A methionine flanked by acidic residues marked the binding site on coenzyme PQQ synthesis protein D (PqqD) from Actinomycetes, the target of this antibody Fv design. The structures were models, and each gain, loss or preservation of binding was assessed by computation rather than measured.

Target sequence: MRVHASPGVSAAILADGSLVLTSELTGSNYQYSSVNAAMWIALRQHGGDCDAAANMLAVVWGADPVNARADMEMWAEELCDAGLVHIGC

Starting design: VH: EVQLLESGGGLEQPGGSLRLSCVVSGFTVNEYWMNWVRQAPGKGLEWVAIILRRGGSTYHADSVKGRFTISRDDSKNTLFLQMNNLRAEDTAVYYCTTLHHSIARPETNFWGQGTLVTVSS VL: DIVMTQSPLSLPVSPGEPASISCRSTQSLVAAGGDGLDWYLQKPGQSPQLLIYLGSNRFSGVPDRFSGSGSGTYFTLKISRVEAEDFGVYYCVQTFSVPFTFGQGTKLEIK

Here is the predicted structure of the unmutated complex.
Amino acid sequence: MRVHASPGVSAAILADGSLVLTSELTGSNYQYSSVNAAMWIALRQHGGDCDAAANMLAVVWGADPVNARADMEMWAEELCDAGLVHIGC
Amino acid sequence: EVQLLESGGGLEQPGGSLRLSCVVSGFTVNEYWMNWVRQAPGKGLEWVAIILRRGGSTYHADSVKGRFTISRDDSKNTLFLQMNNLRAEDTAVYYCTTLHHSIARPETNFWGQGTLVTVSS
Amino acid sequence: DIVMTQSPLSLPVSPGEPASISCRSTQSLVAAGGDGLDWYLQKPGQSPQLLIYLGSNRFSGVPDRFSGSGSGTYFTLKISRVEAEDFGVYYCVQTFSVPFTFGQGTKLEIK
Repeated sequence: MRVHASPGVSAAILADGSLVLTSELTGSNYQYSSVNAAMWIALRQHGGDCDAAANMLAVVWGADPVNARADMEMWAEELCDAGLVHIGC
Repeated sequence: EVQLLESGGGLEQPGGSLRLSCVVSGFTVNEYWMNWVRQAPGKGLEWVAIILRRGGSTYHADSVKGRFTISRDDSKNTLFLQMNNLRAEDTAVYYCTTLHHSIARPETNFWGQGTLVTVSS
Repeated sequence: DIVMTQSPLSLPVSPGEPASISCRSTQSLVAAGGDGLDWYLQKPGQSPQLLIYLGSNRFSGVPDRFSGSGSGTYFTLKISRVEAEDFGVYYCVQTFSVPFTFGQGTKLEIK
């Protein structure tokens, strides 16, 4: 699964570590946890490759890489439902 | 009208196999994350497996990993659970369900009636 | 794995009385639009039915005597006045992270 931000989407990391995604096209503003902020950064660092991003986060967190991939893919699908990303399979 | 109809449960011996089916109507089986959830007699609910909408990635509980496989056939609008190397602790009612709920998809809570699997020597 | 702990496990009440059930997670469930915590009721011989989703949102058709509150790691389901149809087993579930995990259940029963 490869994930790319939709046109007009911007990201900000707040002082508390949370992620805000804003769609300039829809005017929508979504706030996510610091866990999701780390996922977003990992996706950006790996060209939107969910498997690569999740594997890196699993190492950093000492977590099960299979569960990290599941969580990444579920979150990517939620972002797609909100119009914030496109998913290329 | 949404309907989820499980079938394929029954009595089996340890080490045996069963295939559960969940026929979906009222929505397309790939529109939502689909799950199997089980409940042993007199016990609580236990998540078993999920299949995601996009790409069809699957994930399973550790208790069934390597033995059970969730799948779907979009042309038949049907969810499956292939259950191999059955154990007594797999005895339960098995539900197919959307389970997951998000603000973007608030209508996505559907459950079947369940199908009983009994694994006994 | 996120462990969900319900309290109490058995709750005898008389019809017309209030009831309160708690659920605690071993990790924060904060997500967009609410917390990744849902409440279900399972009546005898029936499939589970959704009451509250994302911590505090009533599902369609659920009476307003049901309310969910809390955030992060601690959540409460309240019934302002218990009705005859409310008896059964209540479950919390987190669908925030795989594997999805349920609380042990709270049996609401006639006192």

Residues are numbered sequentially along each chain. Binder residues are marked heavy or light, and all others belong to the target.

In the starting model, M74 lay in a helical stretch with D71, E73, E77, E78 and D81. Heavy W33, heavy L52, light V98 and light F100 packed around the methionine, while heavy R53 formed salt bridges with E77 and D81. To one side, light A32 rested against the strand residue Y32.

## Variant 1: heavy 55

Heavy G55R increased predicted affinity. The glycine, in CDR-H2, had made no stable contact with the target. The arginine packed against M1 and E73 and formed salt bridges with D51 and E73, so the gain probably came from a long, positive side chain reaching these carboxylates. This variant became the working design.

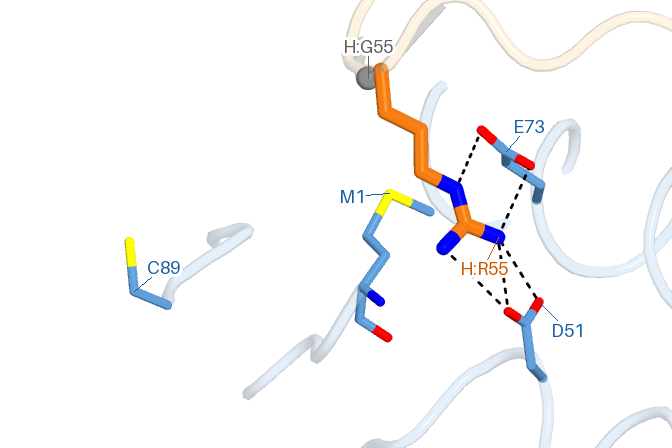
Heavy G55R near target M1, D51, E73 and C89, with the old side chain in gray, the new one in orange and target residues in blue. Here and below, any dashes link polar atoms that lie close in one sampled model; a bond that most other predictions lack is treated as absent in the text.

## Variant 2: heavy 52

Heavy L52V was predicted to weaken binding. The CDR-H2 leucine had packed against E73 and M74, whereas the shorter valine reached only E73. Heavy H100 also lost its hydrogen bond to E78. Poorer coverage of the methionine may have contributed, and leucine was retained.

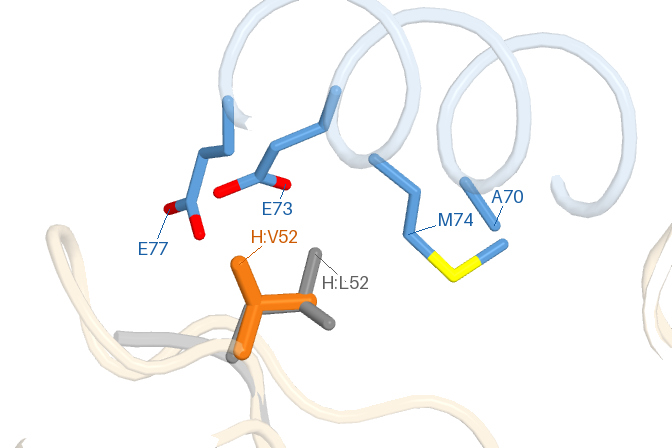
Heavy L52V with target A70, E73, M74 and E77.

## Variant 3: heavy 59

Predicted affinity decreased with heavy Y59W. The CDR-H2 tyrosine had packed against V66 and A70 and hydrogen-bonded to E73. Tryptophan packed against the same residues but hydrogen-bonded to the V66 backbone instead. The larger ring may have fitted less well, although the contacts gave no clear cause. It was not kept.

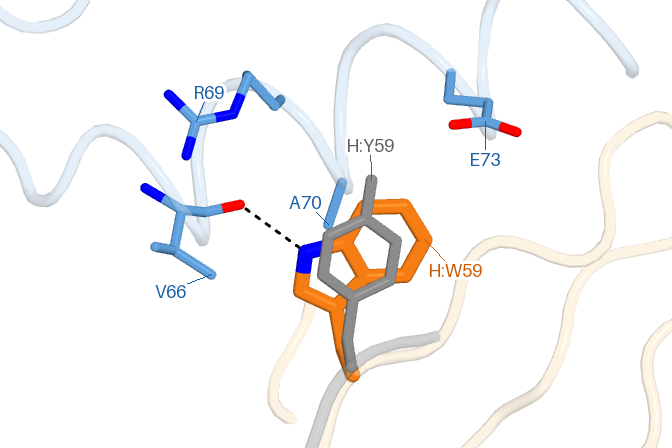
Heavy Y59W with target V66, R69, A70 and E73.

## Variant 4: heavy 54 and 57

Heavy R54K and heavy S57F, both in CDR-H2, were together predicted to weaken binding greatly. Lysine preserved the arginine's backbone hydrogen bond to E77 and its packing on E77 and I87. Phenylalanine replaced the serine's hydrogen bond to E73 with packing on A70 and E73.

Heavy Y59 traded its A70 and E73 contacts for N67, and light V98 also lost A70. This suggested crowding by the new ring, though neither substitution was tested alone. Both were discarded.

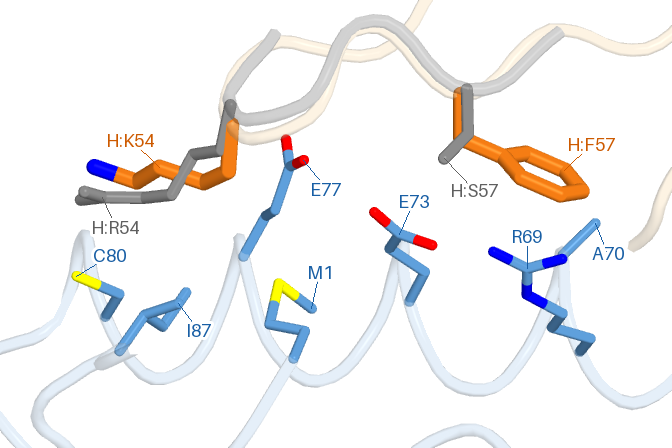
Heavy R54K and S57F with target M1, R69, A70, E73, E77, C80 and I87.

## Variant 5: heavy 105

Heavy R105N was predicted to be harmless, with no clear benefit. The CDR-H3 arginine had formed a salt bridge with D81, while asparagine made no stable contact. Heavy R54 gained packing on C80. The lost bridge apparently mattered little, perhaps because heavy R53 also paired with D81. The working design kept arginine.

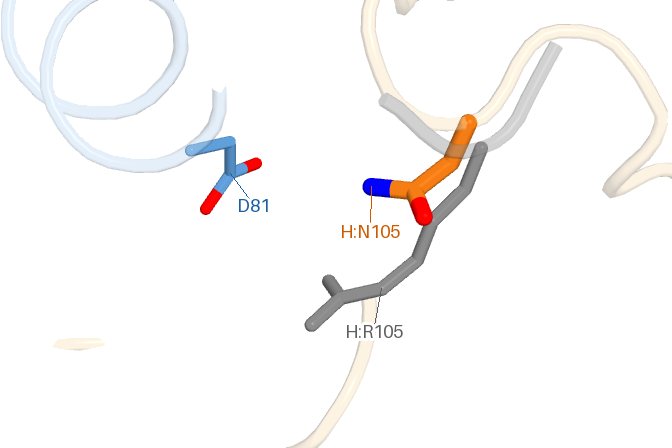
Heavy R105N with target D81.

## Variant 6: heavy 52 and 59

Combining heavy L52F with heavy Y59F lowered predicted affinity. Heavy F52 kept the leucine's packing on E73 and M74 and added A70. Heavy F59 still packed against V66 and A70 but, lacking a hydroxyl, lost the hydrogen bond to E73. Heavy H100 also lost its bond to E78. The added packing evidently did not compensate, and the pair was dropped.

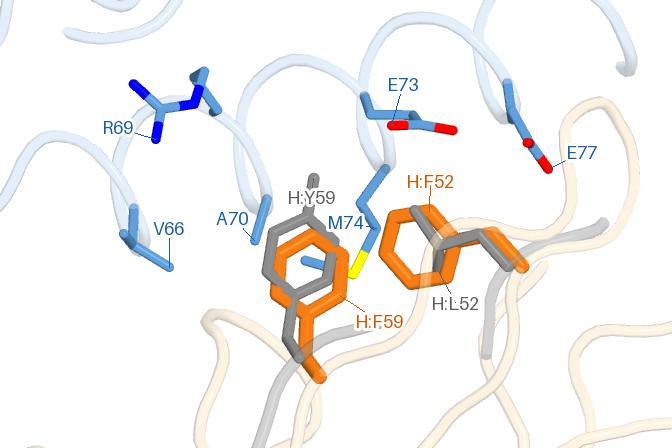
Heavy L52F and Y59F with target V66, R69, A70, E73, M74 and E77.

## Variant 7: light 32 and 99

Light A32H with light P99V was predicted to be harmful. In CDR-L1, histidine packed against target Y32 as alanine had. In CDR-L3, proline had grazed N67, and valine made no stable contact. These small differences did not explain the result, though removing proline may have loosened the loop. Neither substitution was retained.

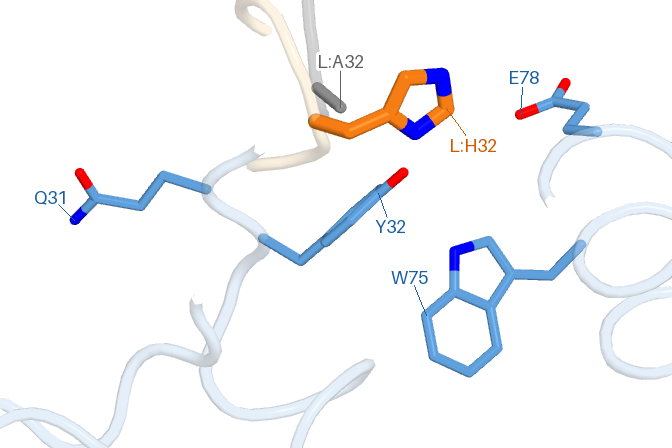
Light A32H with target Q31, Y32, W75 and E78.

## Variant 8: heavy 52

Heavy L52W sharply decreased predicted affinity. The complex could not be modelled with confidence, so what replaced the leucine's contacts with E73 and M74 was uncertain. Tryptophan may have been too bulky to lie against the helix here. The working design was unchanged.

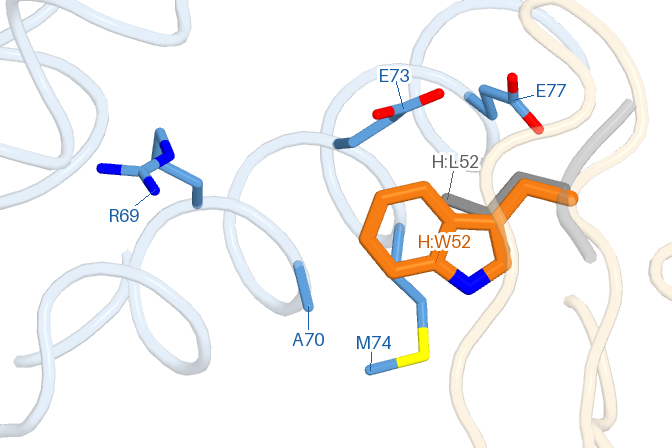
Heavy L52W with target R69, A70, E73, M74 and E77.

## Variant 9: light 32 and 99

Binding was predicted to weaken with light A32V and light P99F. Valine retained the contact with target Y32, and phenylalanine packed against N67 and A70, where proline had only brushed N67. However, packing was lost between heavy L52 and M74, heavy R55 and E73, and heavy Y59 and V66. The pair may have shifted CDR-H2 on the helix, and it was set aside.

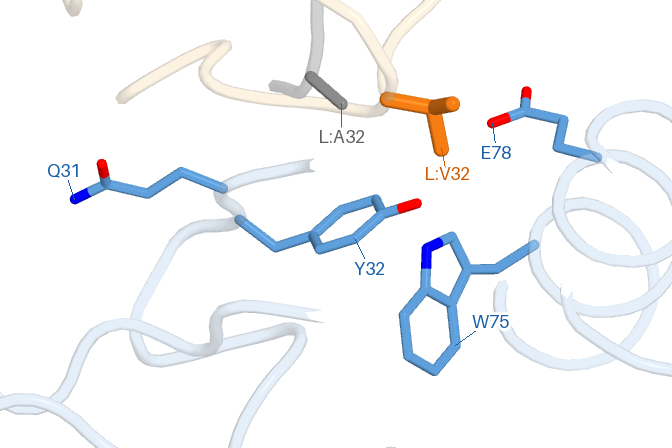
Light A32V with target Q31, Y32, W75 and E78.

## Variant 10: light 30 and 100

Light V30A plus light F100W reduced predicted affinity. Alanine gave up the valine's marginal contact with S33, while tryptophan packed against M74 as phenylalanine had. Heavy R54 gained C80, and heavy H100 lost its hydrogen bond to E78. Either a shorter CDR-L1 side chain or a bulkier CDR-L3 ring could have been responsible. Neither was carried forward.

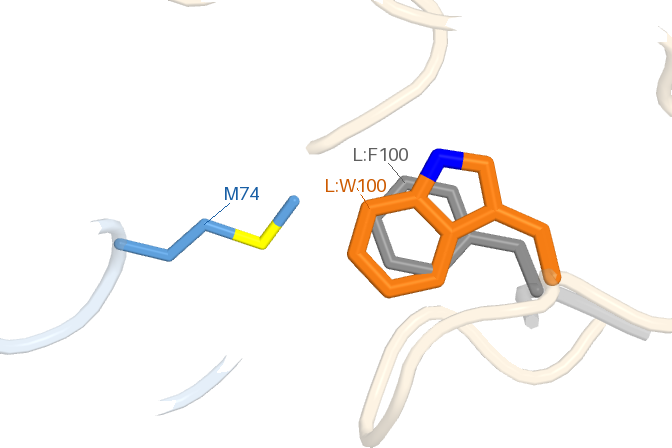
Light F100W with target M74.

## Variant 11: heavy 50 and light 100

Heavy I50H with light F100L was predicted to be very harmful. Histidine, in CDR-H2, packed against M74, which isoleucine had only skimmed. Leucine lost the phenylalanine's contact with M74, and the bond from heavy H100 to E78 disappeared. A polar imidazole was plausibly a poor replacement for a nonpolar ring beside the methionine, although the two effects were not separated. The pair was rejected.

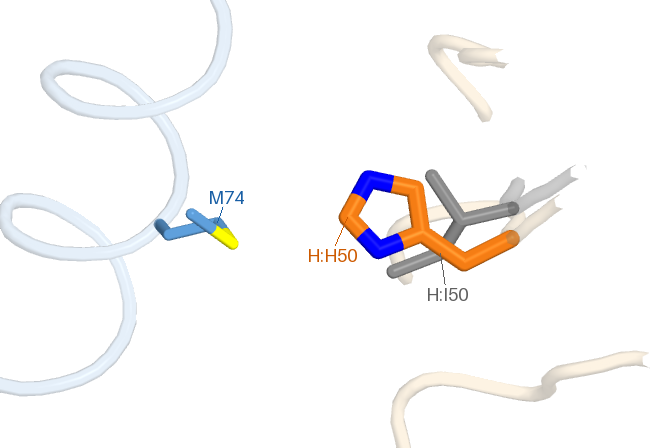
Heavy I50H with target M74.

## Variant 12: heavy 59

Heavy Y59R was predicted to weaken binding. Arginine kept A70 but left the tyrosine's partners V66 and E73, hydrogen-bonding to N67 and forming a salt bridge with D71. Light S97 lost its own hydrogen bond to D71, light V98 lost A70, and heavy H100 lost E78. The new charge seemed to compete with existing interactions, so tyrosine stayed.

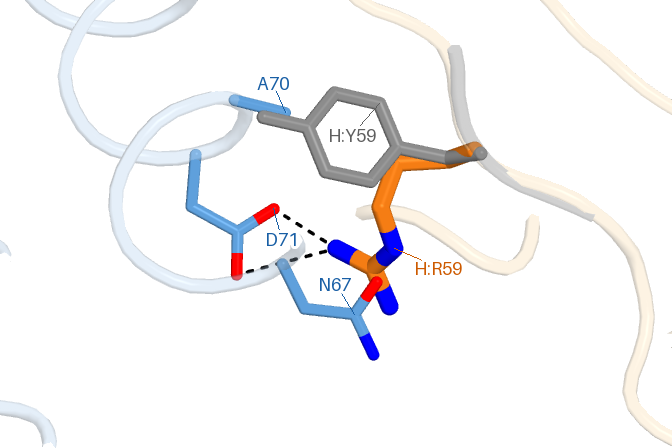
Heavy Y59R with target N67, A70 and D71, with the old binder superimposed on the new pose.

## Variant 13: heavy 33 and 59

Heavy W33I with heavy Y59Q left predicted affinity essentially unchanged. In CDR-H1, isoleucine kept the tryptophan's packing on M74 but lost E78 and the hydrogen bond to E77. Glutamine kept V66, gave up A70 and E73, and hydrogen-bonded to N67.

New packing of heavy L52 on A70 and a salt bridge from heavy R54 to E77 may have offset these losses. Neither aromatic residue appeared indispensable, but the working design retained both.

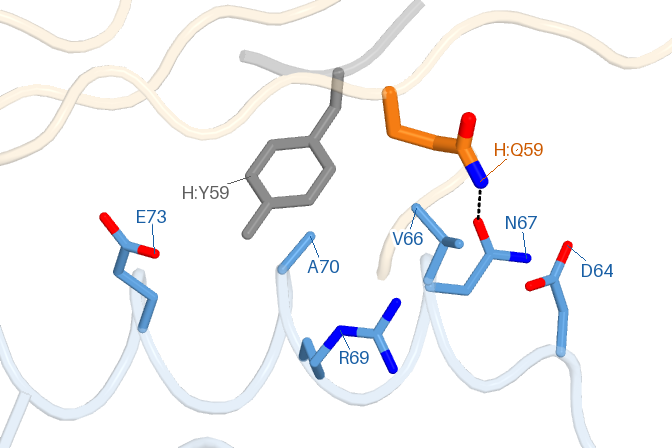
Heavy Y59Q with target D64, V66, N67, R69, A70 and E73.

## Variant 14: heavy 104 and light 31

Heavy A104F with light A31Y was predicted to strengthen binding. In CDR-H3, alanine had packed only against D81, whereas phenylalanine also reached Y30, E78 and A82. In CDR-L1, tyrosine replaced an alanine with no stable contact, packing against W75 and hydrogen-bonding to E78. Light V30 also settled against S33.

Both rings appeared to cover previously unused surface, though their separate contributions were unknown. Both entered the working design.

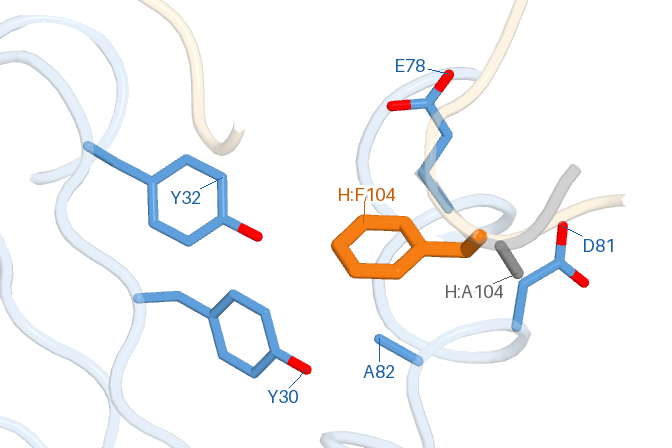
Heavy A104F with target Y30, Y32, E78, D81 and A82.

## Variant 15: heavy 33 and 53

Predicted affinity fell with heavy W33L and heavy R53Y. Leucine lost the tryptophan's packing on M74 and E78 and its hydrogen bond to E77, which it now only grazed. Tyrosine still packed against E77, but replaced the arginine's salt bridges to E77 and D81 with a hydrogen bond to D81.

Heavy R54 gained a salt bridge with D81, apparently too little to offset the lost charge and methionine coverage. The pair was not adopted.

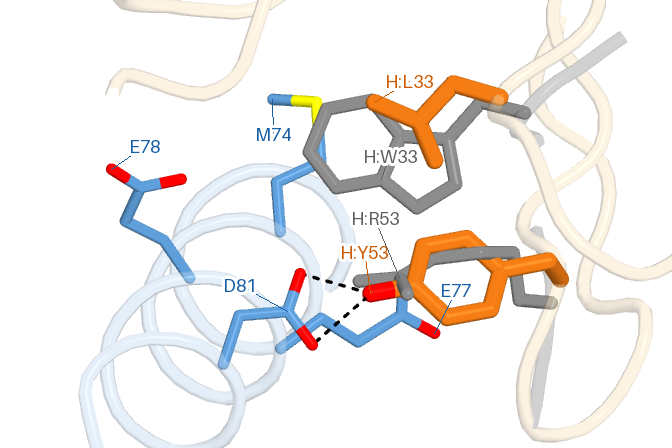
Heavy R53Y and W33L with target M74, E77, E78 and D81.

## Variant 16: heavy 52

Heavy L52I caused a large decrease in predicted affinity. Isoleucine packed against E73 and M74 just as leucine had, although heavy R55 lost packing on E73 and heavy R105 on D81. These changes hardly explained the size of the effect. Branching close to the backbone, which valine shares, may have suited this position poorly. Leucine remained.

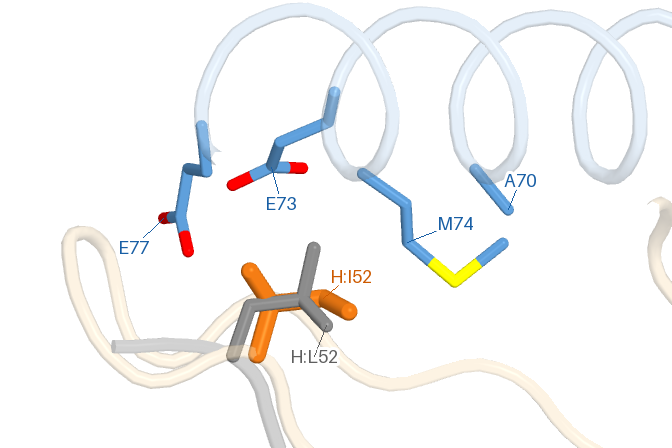
Heavy L52I with target A70, E73, M74 and E77.

## Variant 17: heavy 59 and light 30

Heavy Y59V with light V30L increased predicted affinity. Heavy V59 gave up the tyrosine's packing and its hydrogen bond to E73, only brushing V66, N67 and A70. Light L30 extended the valine's contact with S33 to Q31 and Y32, and formed a backbone-to-backbone hydrogen bond with S33.

Heavy L52 gained A70, heavy W33 packed on E77, and light V98 reached N67. An unfavorable approach between heavy D62 and target D64 disappeared, as did the bond from light S97 to D71. Closer pairing with the strand and a resettling along the helix may both have helped. Both substitutions were kept.

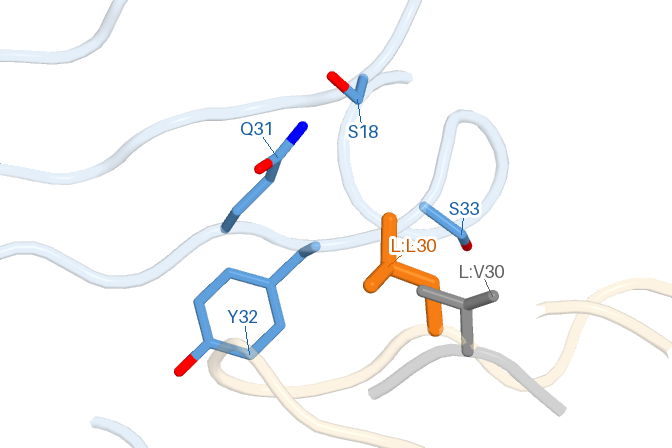
Light V30L with target S18, Q31, Y32 and S33.

## The resulting design

Variant 17 was the best design overall, with a confidently modelled interface and much higher predicted affinity than the start. It carried heavy G55R, Y59V and A104F, and light V30L and A31Y.

Final design: VH: EVQLLESGGGLEQPGGSLRLSCVVSGFTVNEYWMNWVRQAPGKGLEWVAIILRRRGSTVHADSVKGRFTISRDDSKNTLFLQMNNLRAEDTAVYYCTTLHHSIFRPETNFWGQGTLVTVSS VL: DIVMTQSPLSLPVSPGEPASISCRSTQSLLYAGGDGLDWYLQKPGQSPQLLIYLGSNRFSGVPDRFSGSGSGTYFTLKISRVEAEDFGVYYCVQTFSVPFTFGQGTKLEIK

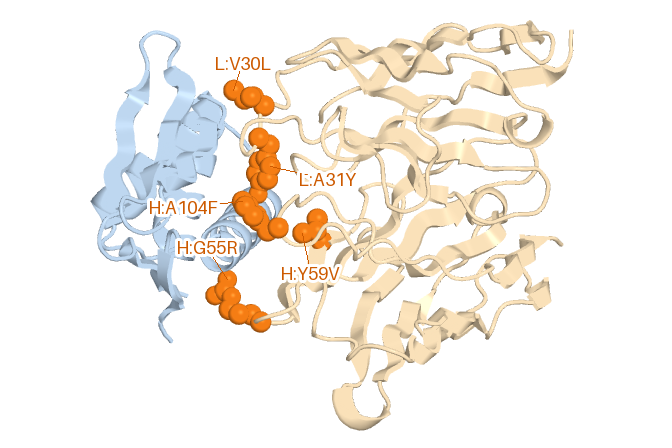
The final complex, with the target in pale blue, the binder in pale orange and side chains that differ from the start as orange spheres.

## What the predictions favored

The predictions favored nonpolar cover around M74, supplied by heavy W33, heavy L52 and light F100. Heavy 52 appeared to need leucine's particular shape, since smaller, larger and isomeric replacements all fared worse. Along the acidic helix, they favored arginines at heavy 55, reaching D51 and E73, and at heavy 53, reaching E77 and D81. The salt bridge from heavy R105 was dispensable.

The best design also placed aromatic rings at heavy 104 and light 31, near Y30, W75 and E78. Leucine at light 30 lay along Q31 to S33, where CDR-L1 made backbone hydrogen bonds with the target. Heavy 59 could be small and did not need a bond to E73.

The predictions disfavored tryptophan or arginine at heavy 59. Evidence from paired substitutions also cautioned against bulk at heavy 57 and against replacing light A32, P99 or F100. New contacts tended to pay off where they reached unused surface, and seldom where they displaced a neighbor's.